# Mutating a minibinder against a Corynebacterium GIY-YIG nuclease family protein

Target sequence (possibly a single domain of the protein): MSYSPTRARKAIIRQLLGPNPTPEQLDHLKHVMAARNAMRKDKCGHFVYYIRNHDLIKIGTTGNLNSRLRSLPWQTLELLEVGDEYEERERHNQFHHLRVQGEWFHAEPELLNYITRQRTQLAAQQHQWFPEQPPLPWHKGDQLPTSKALQARYVKNYLTSTLEKLSTPTL

Starting binder, 67 residues: MSPSQEKAFKREVRFLIRFARMLMRMITSQIEELEKIGSPAAKRRIRKLKRIRRDVRSVYYFLKSML

A model of the two together, with the target as the first chain:
Amino acid sequence: MSYSPTRARKAIIRQLLGPNPTPEQLDHLKHVMAARNAMRKDKCGHFVYYIRNHDLIKIGTTGNLNSRLRSLPWQTLELLEVGDEYEERERHNQFHHLRVQGEWFHAEPELLNYITRQRTQLAAQQHQWFPEQPPLPWHKGDQLPTSKALQARYVKNYLTSTLEKLSTPTL
Amino acid sequence: MSPSQEKAFKREVRFLIRFARMLMRMITSQIEELEKIGSPAAKRRIRKLKRIRRDVRSVYYFLKSML
Repeated sequence: MSYSPTRARKAIIRQLLGPNPTPEQLDHLKHVMAARNAMRKDKCGHFVYYIRNHDLIKIGTTGNLNSRLRSLPWQTLELLEVGDEYEERERHNQFHHLRVQGEWFHAEPELLNYITRQRTQLAAQQHQWFPEQPPLPWHKGDQLPTSKALQARYVKNYLTSTLEKLSTPTL
Repeated sequence: MSPSQEKAFKREVRFLIRFARMLMRMITSQIEELEKIGSPAAKRRIRKLKRIRRDVRSVYYFLKSML
């Protein structure tokens, strides 16, 4: 049995753009999807997020931070770590004994101490991603970076990382 | 976004477009040198470089769409 990435991609495009997208709409979406794919391979622009609601912490992952935060019942964004589903799984395993249901965990000292240590360790990196934002944690109602500004920052980090790879001899 | 902020944003995007273009030129130059070598190791590196260049090209077009 063979898989057709082109057929699956066309179905996604029709879902997002409707039945009769213009060539310009198709080209734009194609480039957006390809760019996000490339940056995802370097984990640029993909985060493991830690949101708090009362005494519960949700540990999840997203490639679209602002959209995800708008849809979640969060009071505080406690921590962001670069990562995807693999890093998320590692954290879920690490705090398995604190799990309440799904991706929600008790806000116990073990998890809170981990968050505090990581927040300190990653402060410079967080500033690099969000130079115009205060340090984490953020509270509901705080102004988030625009999606465009955030994407440009992720692109800059991706291109910088790529330059570093090209500058390292590996034959 | 204010008119001043949008101007600064587009200035940054134009810089990133130049950055991506520079990377593509660097990759092409490295490929050309490796083609002169032609060893199995050089060929493996060329395939990797071509994948990186394709990805940078996708990011380049994404950046242009932000303008």

The site is mostly helical, formed by target residues from Asp27 to Met39 and from Gln143 to Leu171. The binder's first helix lies along the latter stretch, and its second helix reaches both. All structures and binding outcomes here are computational estimates, and none has been measured. Each design mutates the running best, initially the starting binder.

## Phe19Leu, Gln30Glu and Arg45Lys

Here Phe19Leu, Gln30Glu and Arg45Lys are examined. Phe19 rests on target Leu159, Thr160 and Leu163, Gln30 hydrogen-bonds to the backbone of target Leu166, and Arg45 meets target Leu171. Predicted binding is greatly diminished, and no reliable pose emerges. Leucine may cover less of the nonpolar patch, while glutamate lacks glutamine's hydrogen-bond donor.

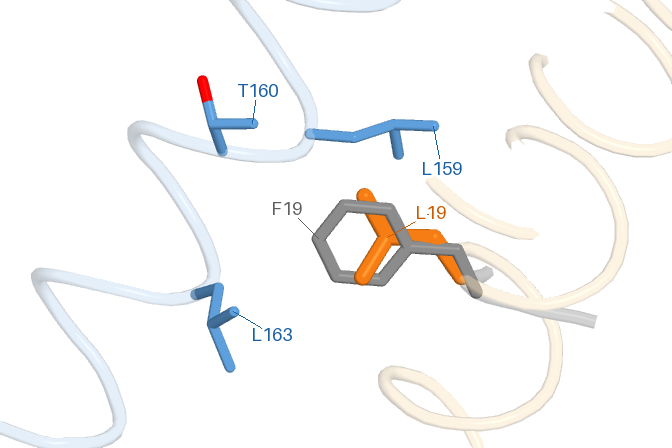
Phe19Leu beside target Leu159, Thr160 and Leu163, with the old side chain gray, the new one orange and target residues blue. Dashes in these pictures mark polar contacts in a single prediction; only those that persist from model to model count as bonds in the text.

## Phe19Leu, Ala20Glu and Leu23Trp

Phe19Leu, Ala20Glu and Leu23Trp alter neighbors that all touch target Leu159, with Phe19 and Leu23 also reaching Leu163. The variant should bind far less tightly than the running best. Its placement is uncertain, plausibly because a charge and a bulky ring intrude on a close hydrophobic fit.

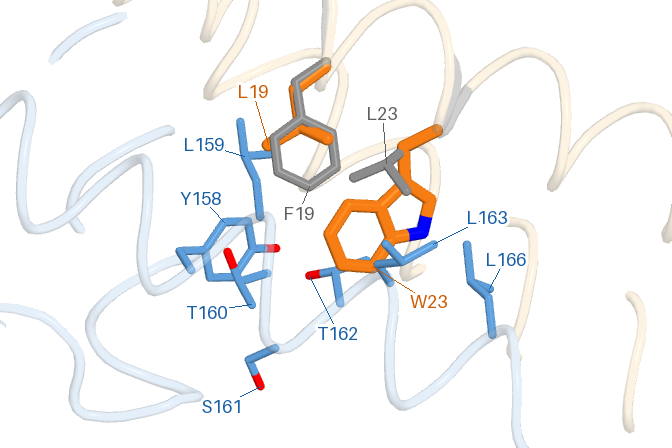
Leu23Trp and Phe19Leu, laid onto the earlier pose, near target Leu159, Thr162 and Leu163.

## Leu49Glu, Val56Leu and Leu63Phe

Leu49Glu and Val56Leu change residues that only graze the target, at Leu166 and around Leu159 respectively. Leu63Phe enlarges a contact with target Val155. The predicted affinity trails that of the running best by far, with no dependable binding geometry. The larger side chains may crowd the interface, and Glu49 may disturb the binder's own packing.

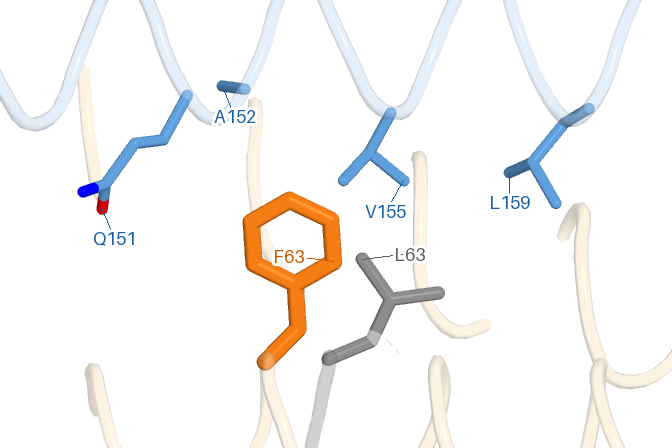
Leu63Phe near target Gln151, Ala152 and Val155.

## Phe9Trp, Ala20Asp, Asp55Glu and Ser65Asn

Phe9 lies on target Lys148 and Ala149, Ala20 on Leu159 and Asp55 on Ala38, while Ser65 brushes target His28. With Phe9Trp, Ala20Asp, Asp55Glu and Ser65Asn, modelled association is strongly disfavored relative to the running best. No convincing complex forms. Aspartate is a likely liability, since burying a carboxylate against leucine is costly.

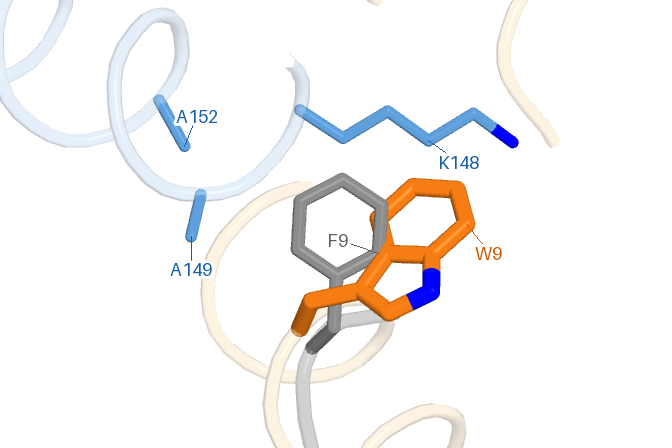
Phe9Trp, laid onto the earlier pose, beside target Lys148, Ala149 and Ala152.

## Leu16Phe, Ile27Asp, Tyr61Phe and Leu63Phe

This design combines Leu16Phe, Ile27Asp, Tyr61Phe and Leu63Phe. Leu16 contacts target Ala152, Lys156 and Leu159, and the other three contact target Leu166, His31 and Val155, respectively. Computed binding is sharply diminished, and the pose is unresolved. Added rings flanking target Val155 may not fit, and Asp27 brings charge to a nonpolar contact.

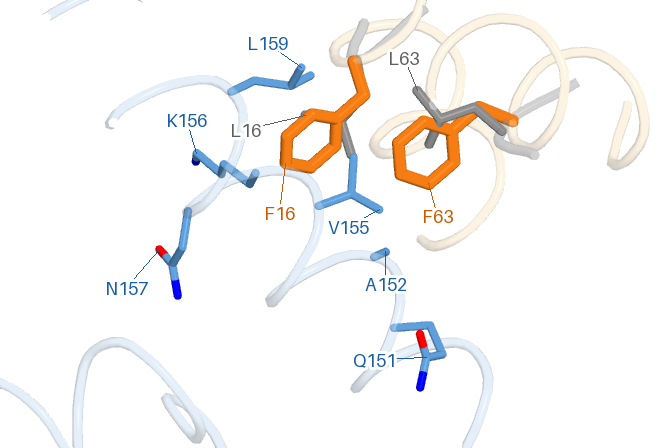
Leu16Phe and Leu63Phe, laid onto the earlier pose, around target Ala152, Val155 and Lys156.

## Leu16Arg, Leu23Phe, Leu34Asn and Arg45Ile

Leu16Arg and Leu23Phe replace leucines on either side of target Leu159, while Leu34Asn and Arg45Ile replace the partners of target Leu171. The variant is expected to bind much less tightly than the running best. It has no trustworthy pose, though repulsion between Arg16 and target Lys156 could contribute.

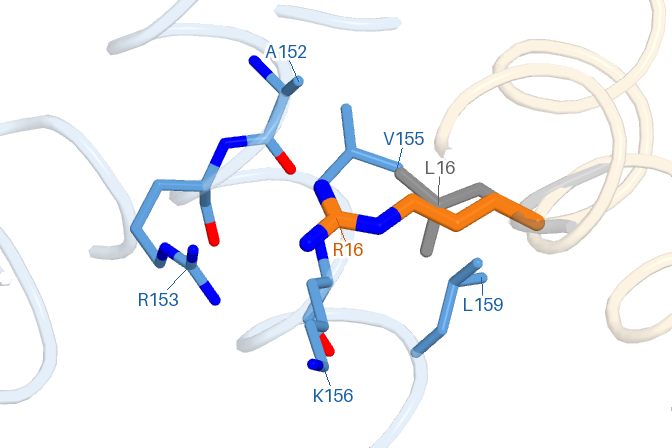
Leu16Arg, laid onto the earlier pose, near target Arg153, Lys156 and Leu159.

## Phe9Glu, Leu16Arg, Phe19Val and Ile27Thr

Phe9Glu, Leu16Arg, Phe19Val and Ile27Thr span the first helix, whose original side chains cover the target from Lys148 to Leu166. The computed affinity falls far short of the running best, without a settled pose. Each replacement is smaller or more polar, so much of the hydrophobic face is probably lost.

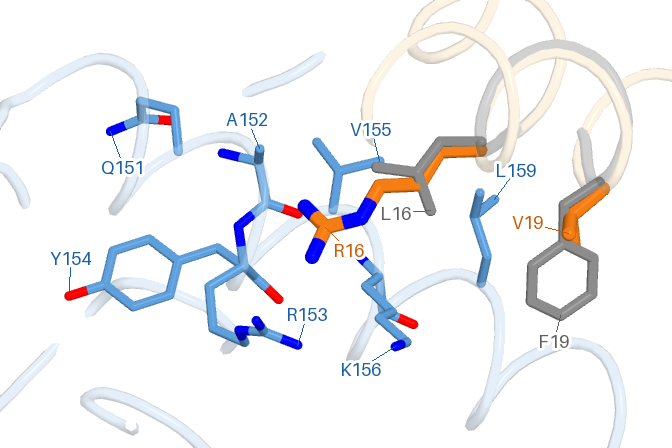
Leu16Arg and Phe19Val, laid onto the earlier pose, near target Ala152, Lys156 and Leu159.

## Phe19Leu, Leu23Lys and Asp55Ile

Phe19 and Leu23 share target Leu159 and Leu163, and Asp55 sits against target Ala38. For the binder carrying Phe19Leu, Leu23Lys and Asp55Ile, predicted association is heavily disfavored. The complex is poorly defined, perhaps because Lys23 must bring its charge between the target's leucines.

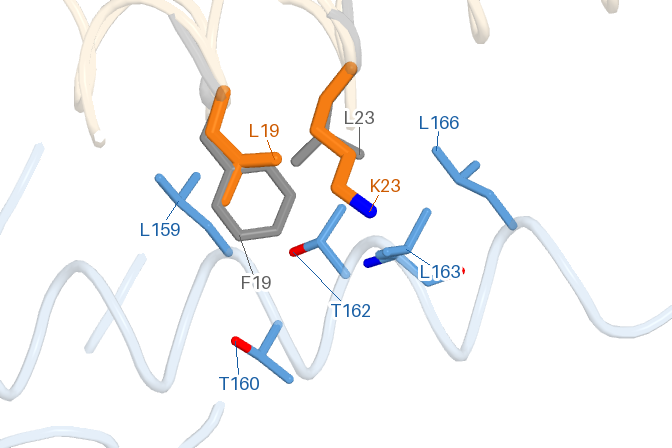
Leu23Lys and Phe19Leu, laid onto the earlier pose, against target Leu159, Leu163 and Leu166.

## Glu12Asp, Leu34Gln, Asp55Phe and Val59Phe

Here Glu12Asp, Leu34Gln, Asp55Phe and Val59Phe are examined. Glu12 forms a salt bridge with target Arg153, Leu34 meets target Leu171, Asp55 meets Ala38, and Val59 sits among Ala35, Val155 and Tyr158. Modelled binding is greatly diminished, with no credible pose. The shorter acid may miss its partner, or rings one turn apart may compete for space.

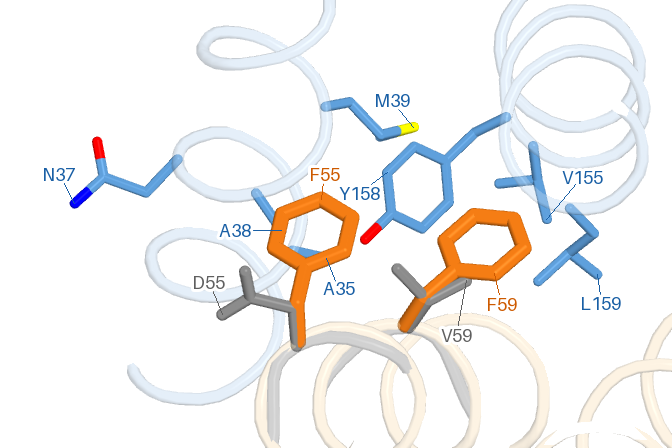
Val59Phe and Asp55Phe, laid onto the earlier pose, near target Ala35, Ala38, Val155 and Tyr158.

## Glu12Asp, Met26Val and Phe62Lys

Glu12Asp again shortens the partner of target Arg153, and Met26Val that of target Leu163. Phe62Lys replaces a ring lodged among target Val32, Ala35, Met39, Gln151 and Val155. The variant should bind far more weakly than the running best. Its position is unresolved; lysine is probably a poor filler for this largely nonpolar pocket.

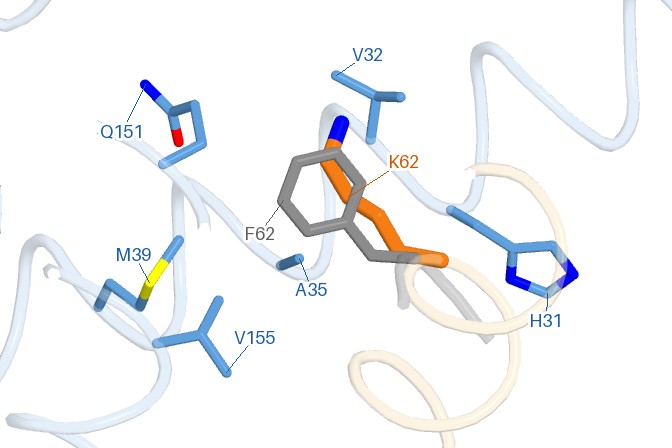
Phe62Lys, laid onto the earlier pose, among target Val32, Ala35, Met39 and Val155.

## Ile27Ala, Arg54Gln and Val59Tyr

Ile27Ala trims a contact with target Leu166, Arg54Gln changes a residue with no steady partner, and Val59Tyr enlarges the one facing target Ala35, Val155 and Tyr158. The predicted affinity exceeds that of the running best, and all three mutations are carried forward.

Tyr59 keeps valine's partners and adds target Tyr154, while Gln54 grazes target His31. Ala27 hardly reaches target Leu166, but binder Leu23 and Met26 now cover it. Val56 gains target Leu159 as Leu16 loses it, and Asp55 and Met66 leave target Ala38 and Gln151. Fuller packing by Tyr59 is a plausible cause, although no mutation is isolated.

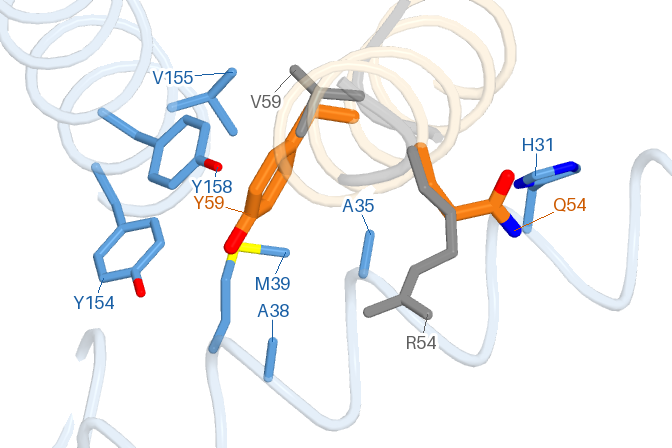
Val59Tyr and Arg54Gln with target His31, Ala35, Tyr154, Val155 and Tyr158.

## Arg45Gln, Gln54Arg and Tyr59Val

Arg45 now only skims target Lys165 and Thr170, Gln54 skims His31, and Tyr59 reaches Tyr154. With Arg45Gln and the reversions Gln54Arg and Tyr59Val, computed association is disfavored relative to the running best.

Gln45 hydrogen-bonds to target Thr170, and Asp55 gains a salt bridge with target Lys41. However, Val59 loses target Tyr154, Arg54 approaches the like-charged Lys41, and binder Arg57 and Ser58 lose interactions with target His31. This suggests that Tyr59, a neutral residue 54, or both are useful.

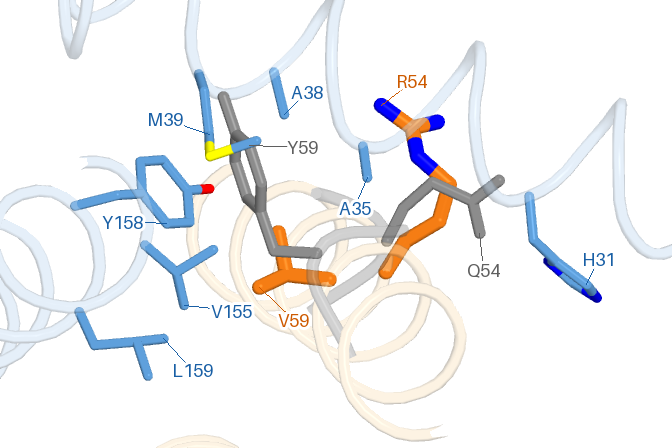
Tyr59Val and Gln54Arg near target His31, Ala35, Val155 and Tyr158.

## Ala20Gly, Tyr59Ala and Ser65Val

This design tests Ala20Gly opposite target Leu159, Tyr59Ala amid target Ala35, Tyr154, Val155 and Tyr158, and Ser65Val at the edge of target Val32. Predicted binding is severely diminished.

Ala59 retains only target Tyr158, Gly20 scarcely reaches Leu159, and Val65 rests on His28. Ser58 again loses its hydrogen bond to target His31. The truncations probably leave gaps, and glycine may also weaken the helix.

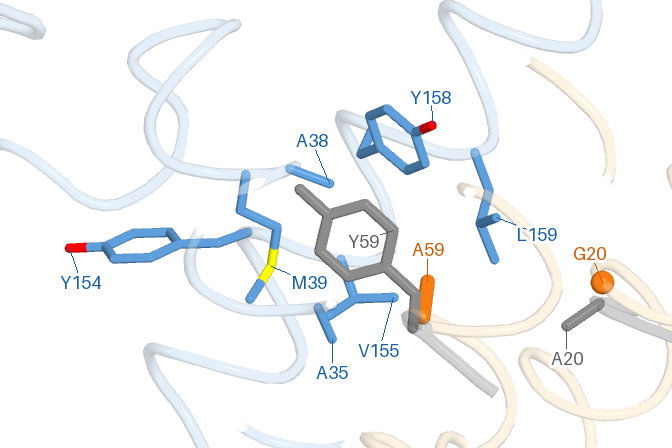
Tyr59Ala and Ala20Gly near target Tyr154, Val155, Tyr158 and Leu159.

## Gln5Asn, Ser58Gln, Tyr61Thr and Ser65Tyr

In the running best, Gln5 hydrogen-bonds to target Gln143 and Ser58 to His31, Tyr61 lies on His28 and His31, and Ser65 brushes Val32. The Gln5Asn, Ser58Gln, Tyr61Thr and Ser65Tyr variant should bind much less tightly.

Both hydrogen bonds disappear, Gln58 shifts to target Ala35, and Thr61 has no steady partner. Tyr65 rests on target Val32, but Tyr59 loses Tyr154 and binder Asp55 nears target Asp42. Releasing the two histidines likely accounts for part of the decline.

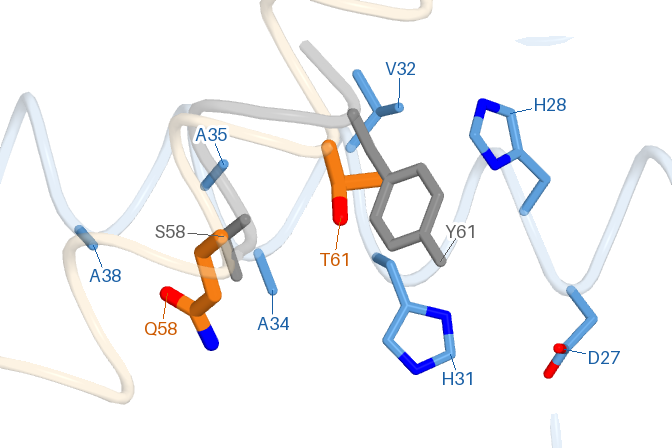
Ser58Gln and Tyr61Thr near target His28, His31 and Ala35.

## Phe9Trp, Leu16Ala, Phe62His and Leu63Lys

Phe9Trp and Leu16Ala alter the partners of target Ala152, while Phe62His and Leu63Lys alter residues covering target Val155. The expected affinity lies far below that of the running best, and no reliable complex results. Shrinking Leu16 and making positions 62 and 63 polar probably strips away central hydrophobic packing.

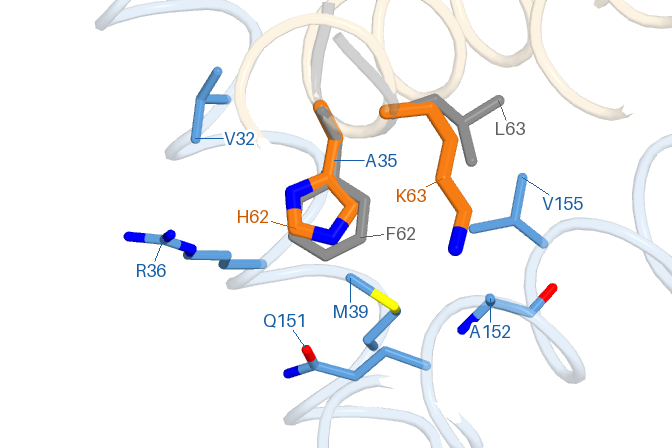
Phe62His and Leu63Lys, laid onto the earlier pose, near target Ala35, Met39, Gln151 and Val155.

## Glu12Tyr, Asp55Tyr and Val56Leu

Glu12 now pairs with target Lys156, Asp55 grazes Tyr158, and Val56 contacts Leu159. For the binder carrying Glu12Tyr, Asp55Tyr and Val56Leu, modelled association is strongly disfavored, with an indeterminate pose. Tyr12 cannot form the salt bridge, and extra bulk at 55 and 56 may crowd the region around Tyr59.

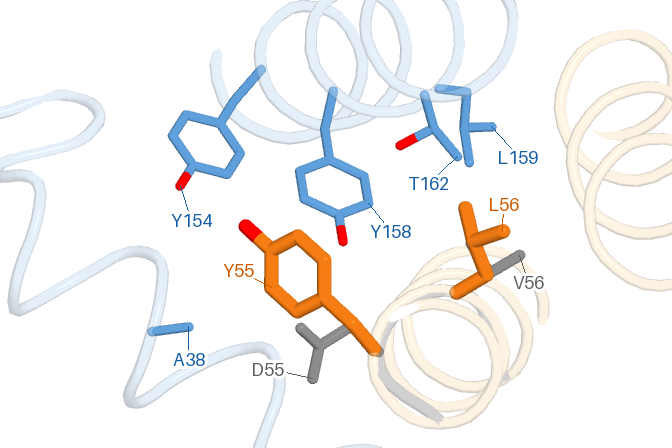
Asp55Tyr and Val56Leu, laid onto the earlier pose, near target Ala38, Tyr158 and Leu159.

## Arg45Glu, Gln54Asn, Ser65Glu and Met66Leu

Here Arg45Glu, Gln54Asn, Ser65Glu and Met66Leu are examined. Arg45 lightly touches target Lys165 and Thr170, Gln54 His31 and Ser65 Val32, while Met66 lies on target Lys148. Predicted binding is enhanced, and this design becomes the running best.

Glu65 hydrogen-bonds to target His28 and rests on Val32, and Glu45 hydrogen-bonds to target Thr170. Asn54 and Leu66 keep their predecessors' contacts. The added polar bonds may secure both ends of the interface, although Gln45 also bonded to Thr170 in a design predicted to be weaker.

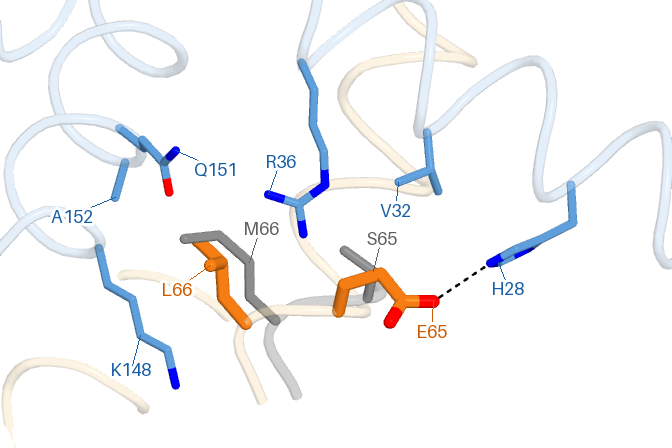
Met66Leu and Ser65Glu near target His28, Val32 and Lys148.

## Gln30Met, Tyr59Leu and Glu65Gly

Gln30Met and Glu65Gly replace residues hydrogen-bonded to the target's Leu166 backbone and His28, and Tyr59Leu replaces the ring spanning target Ala35 and Tyr154. The variant should bind far less tightly than the running best.

Met30 merely rests on target Leu166, Gly65 makes no steady contact, and Leu59 keeps only target Val155 and Tyr158. Arg57 and Ser58 also release target His31. Lost hydrogen bonds and thinner packing probably both contribute.

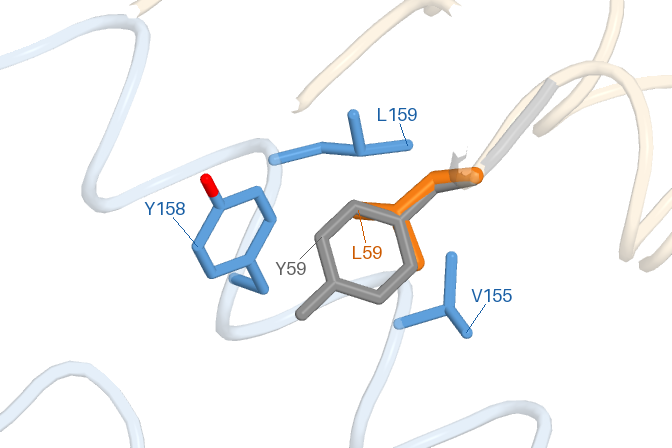
Tyr59Leu beside target Val155, Tyr158 and Leu159, with the old binder laid onto the new pose.

## What the target wants from a binder

The overall best design differs from the start by Ile27Ala, Arg45Glu, Arg54Asn, Val59Tyr, Ser65Glu and Met66Leu. It is predicted to bind far better, through a confidently modelled interface.

Final sequence: MSPSQEKAFKREVRFLIRFARMLMRMATSQIEELEKIGSPAAKREIRKLKRIRNDVRSYYYFLKELL

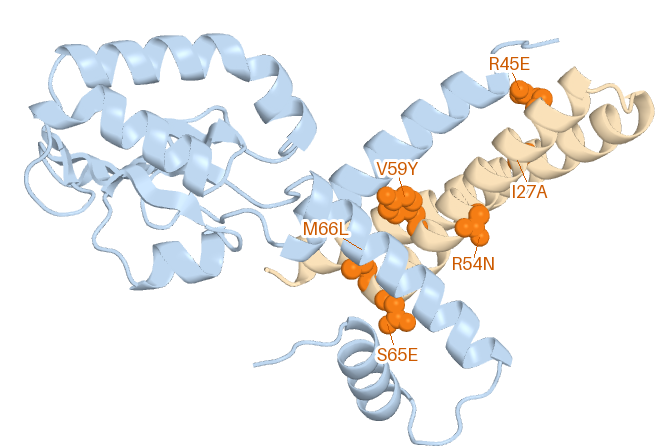
The final complex, with the target pale blue, the binder pale orange and side chains that differ from the start as orange spheres.

Because mutations always came in groups, preferences at single positions remain inferences. On the first helix, the predictions favor a continuous nonpolar face of Phe9, Leu16, Phe19, Ala20, Leu23 and Met26, covering the target from Lys148 to Leu166. They also favor keeping Glu12 for its salt bridge to target Lys156 and Gln30 for its backbone hydrogen bond, while position 27 can be small.

On the second helix, they favor aromatic Tyr59 and Phe62 bridging the target's two helical stretches, supported by aliphatic Val56 and Leu63. Tyr59 reaches target Tyr154, which valine, leucine and alanine miss. Ser58, Tyr61 and Glu65 suit target His28 and His31, glutamate at 45 suits target Thr170, and a neutral amide at 54 avoids repulsion from target Lys41.

The predictions argue against placing charges on the nonpolar face, especially at 16, 20, 23, 62 and 63, against enlarging its snug aliphatic residues, and against shrinking Phe19 or Tyr59 or giving up the hydrogen bonds at the rim.